The target is a methyl-accepting chemotaxis protein from Pseudomonas, possibly a single domain of it: MHIEQLKDIQAYVQRTADDLERVSRNMSGHLAYLQNNSRSNEAQAVSEQIQGLKASVMDLRGVFS

The starting antibody Fv, numbered sequentially along each chain, is: VH: QVQLQQPGTELVNPGASLKMSCKTSGYTFTGGNMHWVKQTPGQGLEWIGAISTGNGRASYSQKFKGKATLTTDTSSSTAYMQLSSLTSEDSAVYYCARLLEYGNAYWGQGTSVTVSS VL: QIVLTQSPSSLAVSVGEKVTLSCKSSQSLDDEDDWGSFLAWYQQKSGRSPKLLLHWDGTRHSGVPDRFTGSGSGTDFTLTISSVKAEDLAVYYCQQFRGILLTFGGGTKLEIK

Computed backbone of the complex, before any changes:
């Protein structure tokens, strides 16, 4: 693999991790809404999805380190 | 109930390594991140890092890269932290924690580490 | 990384007094879609692990008394105890969860005269 191709892949992975982290923040806002509106079962399901996204962000950021 | 069980105390020699455990029960181990936090008297809480308990990938605070290593064992629902090259500055209480999961936060009781002279 | 600065570092008050504790962030903790702020408050009593009081800048965790309230936005946040009780003797920490890399404030020690 050429050095330039490796740099492009690394940049793409980093941008993807940043986008997923942003998605996890947006979902956290939905979690706050659900908790504040007495929808705790739905809040629990959303929280589990957010944790999965946070784990995926960490995975992507660890690929090239 | 959710429980995070840590050993209470560890006495270790300078220069050694220490691997401490965080055994969990009462929830699905692989569903999130396990966080590790250092607390020294007078310095408050410092975030060390977190590990995805589903696949074992970890992220670290810059201060703790090279000092701490996080691992998991899914078969025993246990997270681990290893501290290397111990000095007196590593003497502290170390917590494992599930932070803000399911609108909640669960903390272990902490492991008090003393690095002897 | 996001730095949280708490003030004062300690204070002493009498039972029944109102207490306000400050947490200032180096970056905005607001959600862009107005869901709230990525800030939590913890109480830690001597010899115990931290206990969640408030998250999302003001949502009380189950079992937390009404005298504990949170307010603020952007970079400036306040924990208020409307009428302090003897059992409120503790160190109080703010914590941001906007990113994966979490940080805590330095803590405020509350003493009861």
């Amino acid at each position: 693999m050429h050095i330039e191709q490796l740099k492009d892949i690394q940049a793409y992975v980093q941008r993807t991790a940043d986008d997923l982290e942003r998605v996890s923040r947006n979902m956290s806002g939905h979690l706050a809404y659900l908790q504040n509106n007495s929808r705790s079962n739905e809040a629990q399901a959303v929280s589990e999805q957010i944790q999965g996204l946070k784990a995926s962000v960490m995975d992507l950021r660890g690929v090239f380190s | 109930q959710v429980q995070l069980q840590q050993p209470g105390t560890e006495l270790v020699n300078p220069g050694a390594s220490l691997k401490m455990s965080c055994k969990t029960s009462g929830y699905t181990f692989t569903g999130g991140n396990m966080h590790w936090v250092k607390q020294t008297p007078g310095q408050g809480l410092e975030w060390i890092g977190a590990i995805s308990t589903g696949n074992g990938r970890a992220s670290y605070s810059q201060k703790f890269k090279g000092k701490a290593t996080l691992t998991t064992d899914t078969s025993s629902s246990t997270a681990y932290m290893q501290l290397s090259s111990l000095t007196s500055e590593d003497s502290a209480v170390y917590y494992c924690a599930r932070l803000l999961e399911y609108g909640n936060a669960y903390w272990g009781q902490g492991t008090s580490v003393t690095v002897s002279s | 990384q996001i730095v949280l600065t708490q003030s004062p570092s300690s204070l002493a008050v009498s039972v029944g007094e109102k207490v306000t504790l400050s947490c200032k962030s180096s970056q905005s903790l607001d959600d862009e879609d107005d869901w709230g702020s990525f800030l939590a408050w913890y109480q830690q009593k001597s010899g115990r692990s931290p206990k969640l009081l408030l998250h999302w800048d003001g949502t009380r965790h189950s079992g937390v008394p009404d005298r504990f309230t949170g307010s603020g936005s952007g970079t400036d946040f306040t924990l208020t105890i409307s009428s302090v009780k003897a059992e409120d003797l503790a160190v109080y920490y703010c914590q941001q969860f906007r990113g994966i890399l979490l940080t805590f404030g330095g803590g405020t020690k509350l003493e009861i005269k």

All structures and binding outcomes described here are computed predictions, not measurements.

What happens with heavy-chain S52D + light-chain R98N? Predicted affinity is lower. Heavy-chain S52 has no stable contact, while light-chain R98 lies against target R25 despite their shared positive charge. Removing that repulsion might seem helpful, but the candidate cannot be placed reliably on the target, so the cause stays open. The starting design remains the template.

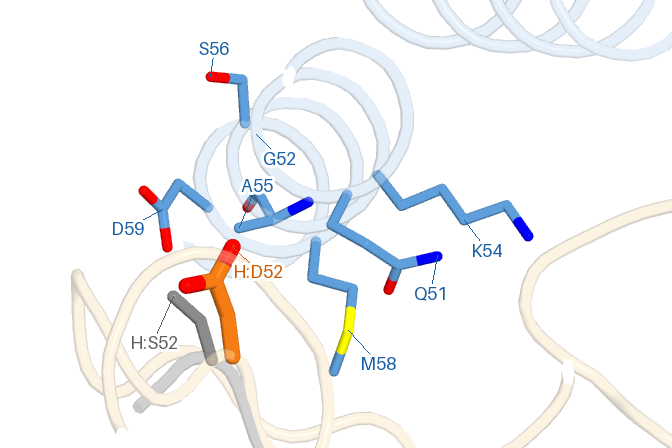
Heavy-chain S52D on the earlier pose near target A55, M58 and D59, with the old side chain gray, the new one orange and target residues blue. In every panel, a dashed line is a polar contact in that particular model; the description keeps to bonds found in a majority of the models.

How does heavy-chain Y102F + light-chain G99D fare? It is predicted to be neutral and is not kept. Heavy-chain F102 retains the contact with target Q44 and adds L31, Q35, A43 and S47. Light-chain D99, however, puts a negative charge beside target E21, which may cancel the extra packing.

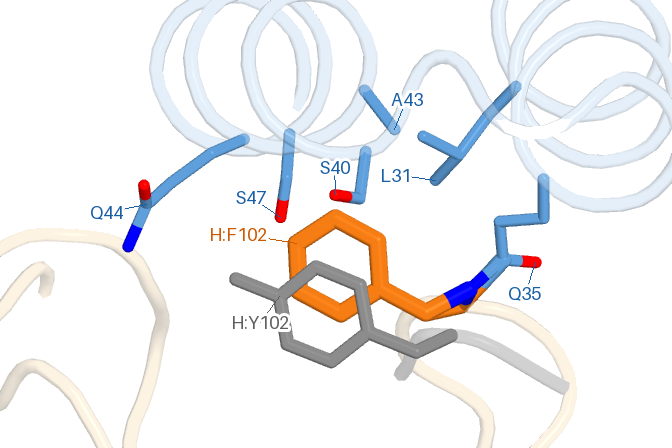
Heavy-chain Y102F on the new pose, with target L31, Q35, Q44 and S47.

What about heavy-chain E101N + light-chain W56L? This candidate is predicted to bind worse, and its position is uncertain. In the template, heavy-chain E101 only grazes target S47 and Q51, whereas light-chain W56 covers target S28, G29 and A32. Such small residues leave a flat helical surface that may suit a broad ring better than leucine.

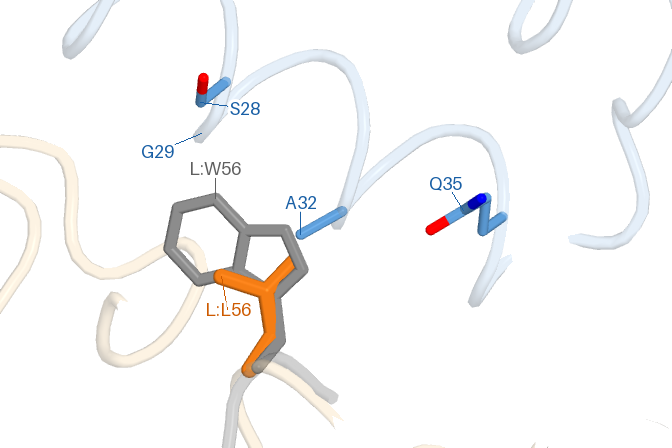
Light-chain W56L on the earlier pose, beside target S28, G29 and A32.

What does heavy-chain N33F + light-chain F97Y do? The modelled interface improves greatly, and this becomes the template. In CDR-H1, N33 hardly reaches target Q51, but F33 nestles against Q51, K54, A55 and M58, probably burying their nonpolar surfaces. The antibody also shifts, bringing heavy-chain R57 onto target M58 and letting heavy-chain N55 hydrogen-bond to the backbone of target A55. Light-chain 97 makes no lasting contact in either form, though it could contribute indirectly.

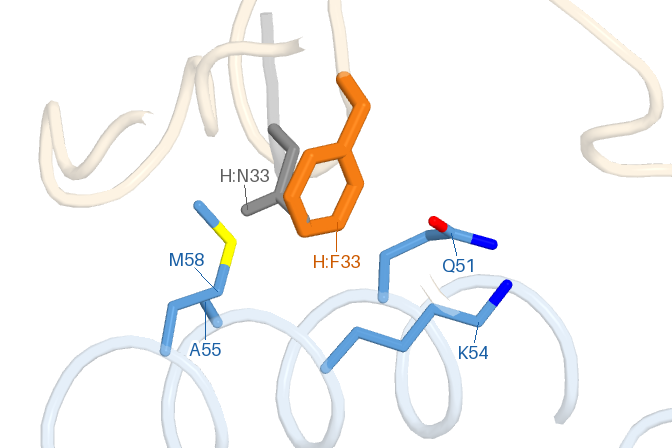
Heavy-chain N33F among target Q51, K54, A55 and M58.

Where does heavy-chain F33N + light-chain F38Y lead? Predicted affinity is far lower, with no dependable pose. The heavy chain gives up its ring against target Q51, K54, A55 and M58, while the light chain adds a hydroxyl where F38 meets target R25 and S28. Either substitution could be responsible.

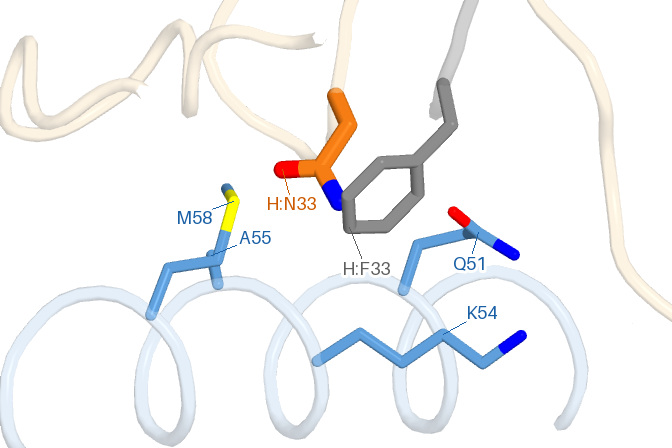
Heavy-chain F33N facing target Q51, K54, A55 and M58.

Does heavy-chain S52W + Y102I change the picture? Predicted affinity is about the same, so the template stays. Heavy-chain W52 spreads over target Q51, G52 and A55, where serine only brushed A55. Heavy-chain I102 keeps a backbone hydrogen bond with target Q35 but trades tyrosine's contacts with target S40, A43, Q44 and S47 for L31. Gains and losses may balance.

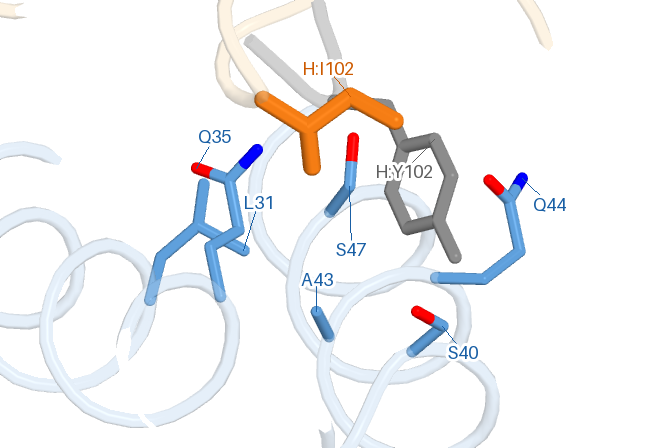
Heavy-chain Y102I with target L31, Q35, Q44 and S47.

What follows from heavy-chain G32S + light-chain D57W? The pair is predicted to be neutral and is set aside. Heavy-chain 32 loses a faint contact with target Q51, and light-chain 57 engages nothing before or after. A salt bridge appears between light-chain E32 and target R25, without evident net benefit.

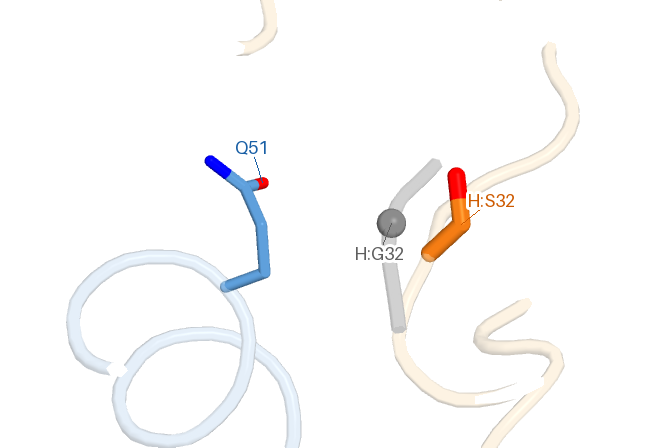
Heavy-chain G32S beside target Q51.

How does the template respond to heavy-chain R57G + light-chain I100R? The modelled interface deteriorates sharply, leaving no trustworthy pose. Glycine cannot supply the salt bridge from heavy-chain R57 to target D59, or its packing against M58. Light-chain I100 rests on target K54, V57 and M58, where arginine would bring positive charge to a largely nonpolar patch near a lysine. Both changes plausibly hurt.

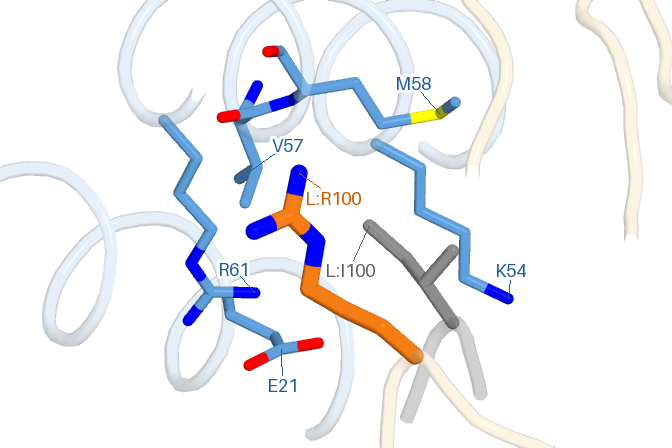
Light-chain I100R on the earlier pose, near target K54, V57, M58 and R61.

What is the effect of heavy-chain Y102R + light-chain F38W? It is predicted to be strongly deleterious, and no clear pose emerges. Heavy-chain Y102 hydrogen-bonds with target Q35, S40 and S47, an arrangement that flexible arginine may not reproduce. Light-chain W38 may also be too bulky for the space against target R25 and S28.

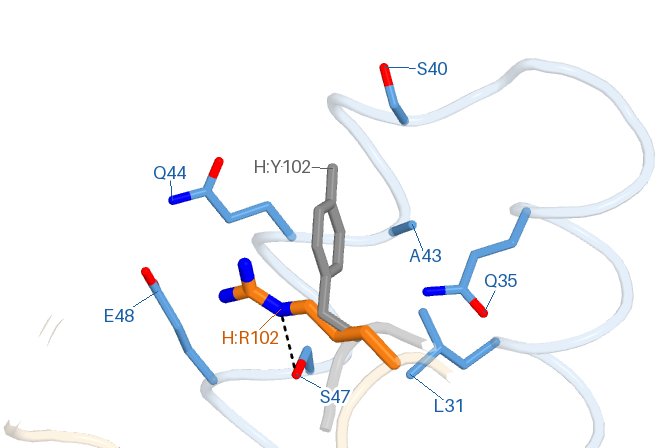
Heavy-chain Y102R near target Q35, S40, Q44 and S47.

What comes of heavy-chain G31F + light-chain I100F? The candidate is predicted to bind worse. Heavy-chain F31 gains packing against target E48 and Q51, but heavy-chain F33 loses its own hold on Q51. Light-chain F100 still covers target K54, V57 and M58, and now leans on E21 without the backbone hydrogen bond. The added rings may displace more useful interactions than they create.

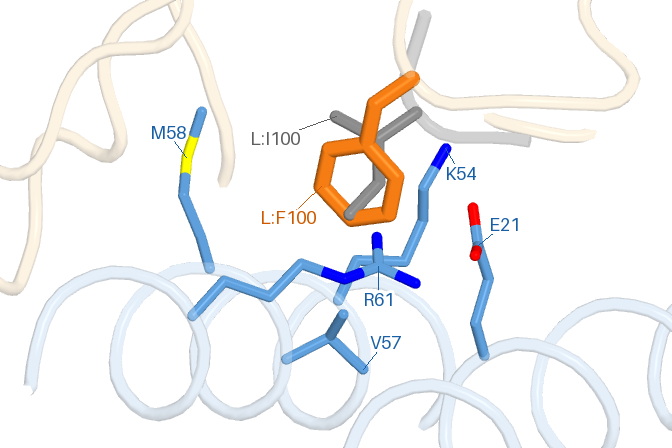
Light-chain I100F among target E21, K54, V57 and M58.

And heavy-chain A50H + light-chain F38W? Predicted affinity is much lower, and the antibody cannot be positioned with confidence. Heavy-chain A50 just reaches target M58, so histidine may crowd that spot. Every candidate enlarging light-chain F38 has fared badly, suggesting a tight fit at target R25 and S28, although each carries a second substitution.

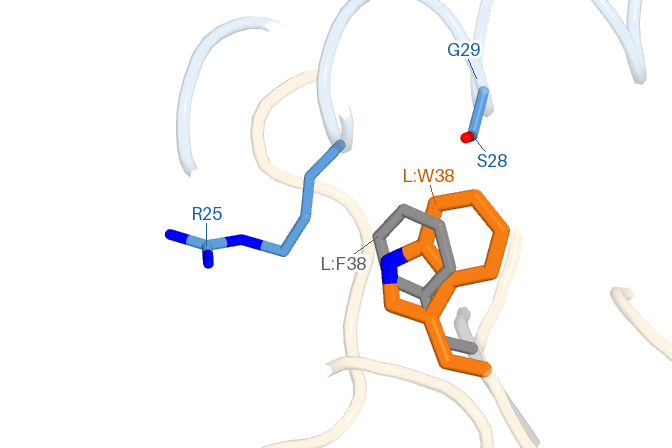
Light-chain F38W beside target R25, S28 and G29.

How does heavy-chain Y102H + light-chain I100E turn out? The modelled interface deteriorates. Heavy-chain H102 exchanges tyrosine's hydrogen bonds and packing for contacts with target S28 and L31. Light-chain E100 forms a salt bridge with target R61, but sits near the like-charged E21 and lets go of K54 and V57. The new ion pair apparently does not repay these losses.

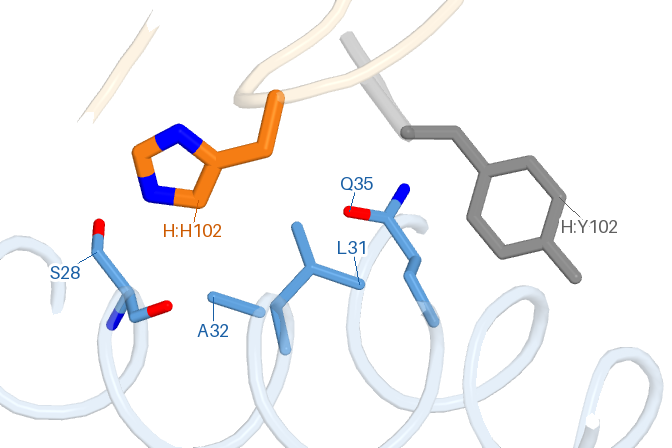
Heavy-chain Y102H on the new pose, with target S28, L31, A32 and Q35.

What does heavy-chain F33L + R57Y bring? It is predicted to bind better and becomes the template. Heavy-chain L33 preserves the packing against target Q51, K54, A55 and M58 and adds a backbone hydrogen bond with Q51, so a ring seems unnecessary. In CDR-H2, Y57 gives up the salt bridge but lies along target D59, G62 and V63, while heavy-chain S52 now hydrogen-bonds to D59. Neither substitution can be credited alone.

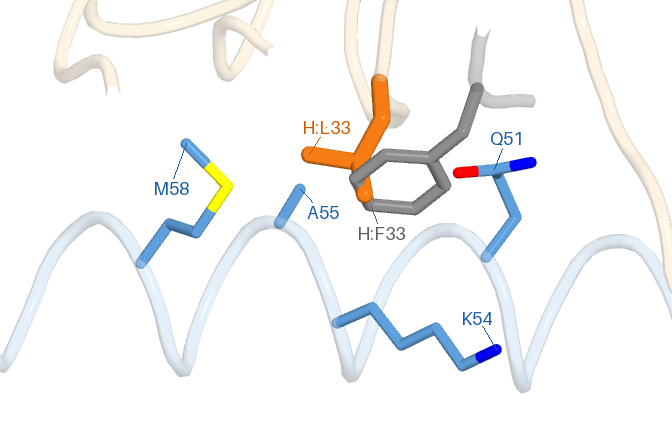
Heavy-chain F33L against target Q51, K54, A55 and M58.

What if the template takes heavy-chain L33N + light-chain D34G? Predicted affinity is lower. Heavy-chain N33 hydrogen-bonds to the backbone of target K54 and touches A55, but no longer packs against Q51, K54 or M58. Light-chain 34 has no stable contact either way, making lost hydrophobic coverage the likelier explanation.

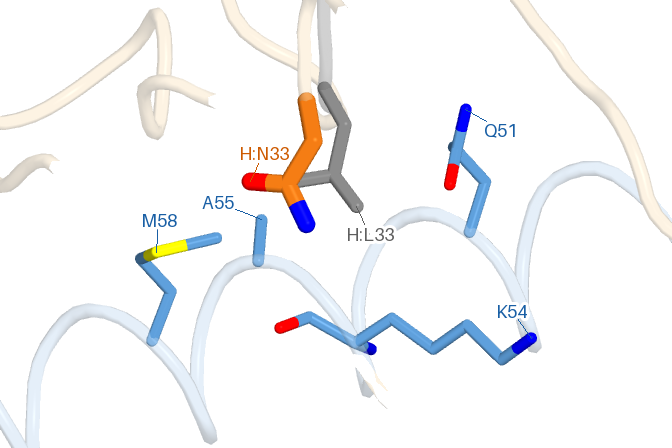
Heavy-chain L33N with target Q51, K54, A55 and M58.

How does heavy-chain L99Y + light-chain R98Y compare? The pair is predicted to be deleterious. Locally it looks attractive: heavy-chain Y99 adds packing on target Q51, and light-chain Y98 replaces repulsion from target R25 with a backbone hydrogen bond. Yet heavy-chain L33 and L100 lose their packing on target Q51, and heavy-chain E101 its hydrogen bond to target S28. Disturbing these neighbors may outweigh the gains.

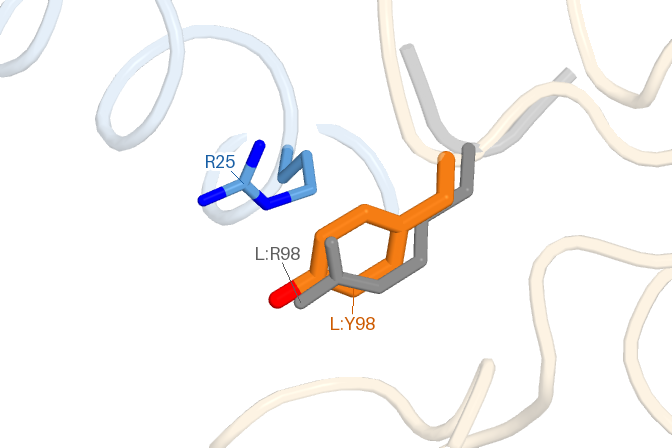
Light-chain R98Y next to target R25.

What results from heavy-chain G32T + I51Y? The candidate is predicted to bind far worse. Both positions stay at the fringe, heavy-chain 32 near target Q51 and heavy-chain 51 near target M58. The contacts do not explain so large a change, though the bulkier residues might strain the antibody's loops.

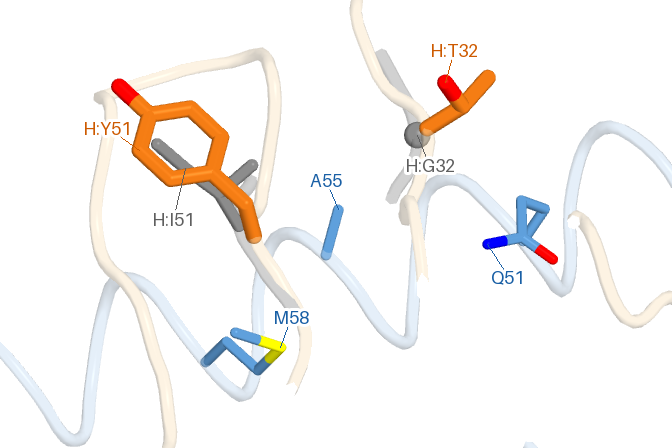
Heavy-chain G32T + I51Y near target Q51, A55 and M58.

What happens with heavy-chain G32M + L33V? The modelled interface deteriorates. Heavy-chain M32 merely skims target E48, Q51 and A55. Heavy-chain V33 keeps the backbone hydrogen bond with target Q51 but stops packing against it, perhaps because valine is shorter. Heavy-chain N55 also loses its hydrogen bond to target D59, and heavy-chain Y57 its contact with target V63.

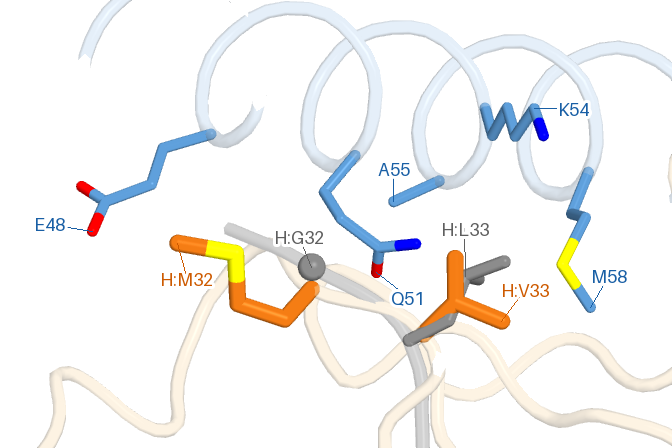
Heavy-chain G32M + L33V with target E48, Q51, K54, A55 and M58.

The best design overall carries heavy-chain N33L + R57Y and light-chain F97Y. It is predicted to bind far better than the start, with moderate confidence in its modelled interface.

Its sequence is: VH: QVQLQQPGTELVNPGASLKMSCKTSGYTFTGGLMHWVKQTPGQGLEWIGAISTGNGYASYSQKFKGKATLTTDTSSSTAYMQLSSLTSEDSAVYYCARLLEYGNAYWGQGTSVTVSS VL: QIVLTQSPSSLAVSVGEKVTLSCKSSQSLDDEDDWGSFLAWYQQKSGRSPKLLLHWDGTRHSGVPDRFTGSGSGTDFTLTISSVKAEDLAVYYCQQYRGILLTFGGGTKLEIK

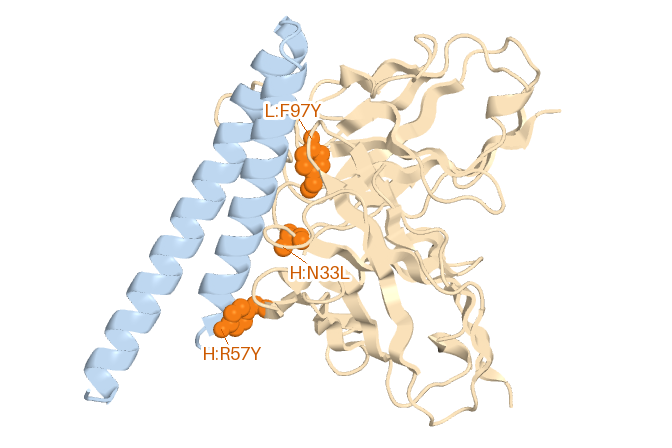
The final complex, with the target pale blue, the antibody pale orange and side chains that differ from the start as orange spheres.

Against this target, the predictions favor hydrophobic coverage of the helical face formed by Q51, K54, A55, V57 and M58. Heavy-chain 33 does best with leucine or phenylalanine, rather than asparagine or valine, and light-chain 100 with isoleucine, rather than a charged or aromatic residue. Alongside them, the favored arrangement has heavy-chain Y57 over target G62 and V63, small polar heavy-chain S52 and N55 bonding to target D59, and heavy-chain E101 pairing with target K54.

On the target's helical stretch from R25 to Q35, the predictions favor aromatic rings: light-chain F38 and W56, and tyrosine at heavy-chain 102, where phenylalanine and isoleucine also appear tolerated. They argue against enlarging light-chain 38, placing arginine or histidine at heavy-chain 102, adding bulk at heavy-chain 50 or 51, and making new contacts that cost heavy-chain 33 its packing on target Q51. Because the substitutions come in pairs, each of these preferences remains an inference.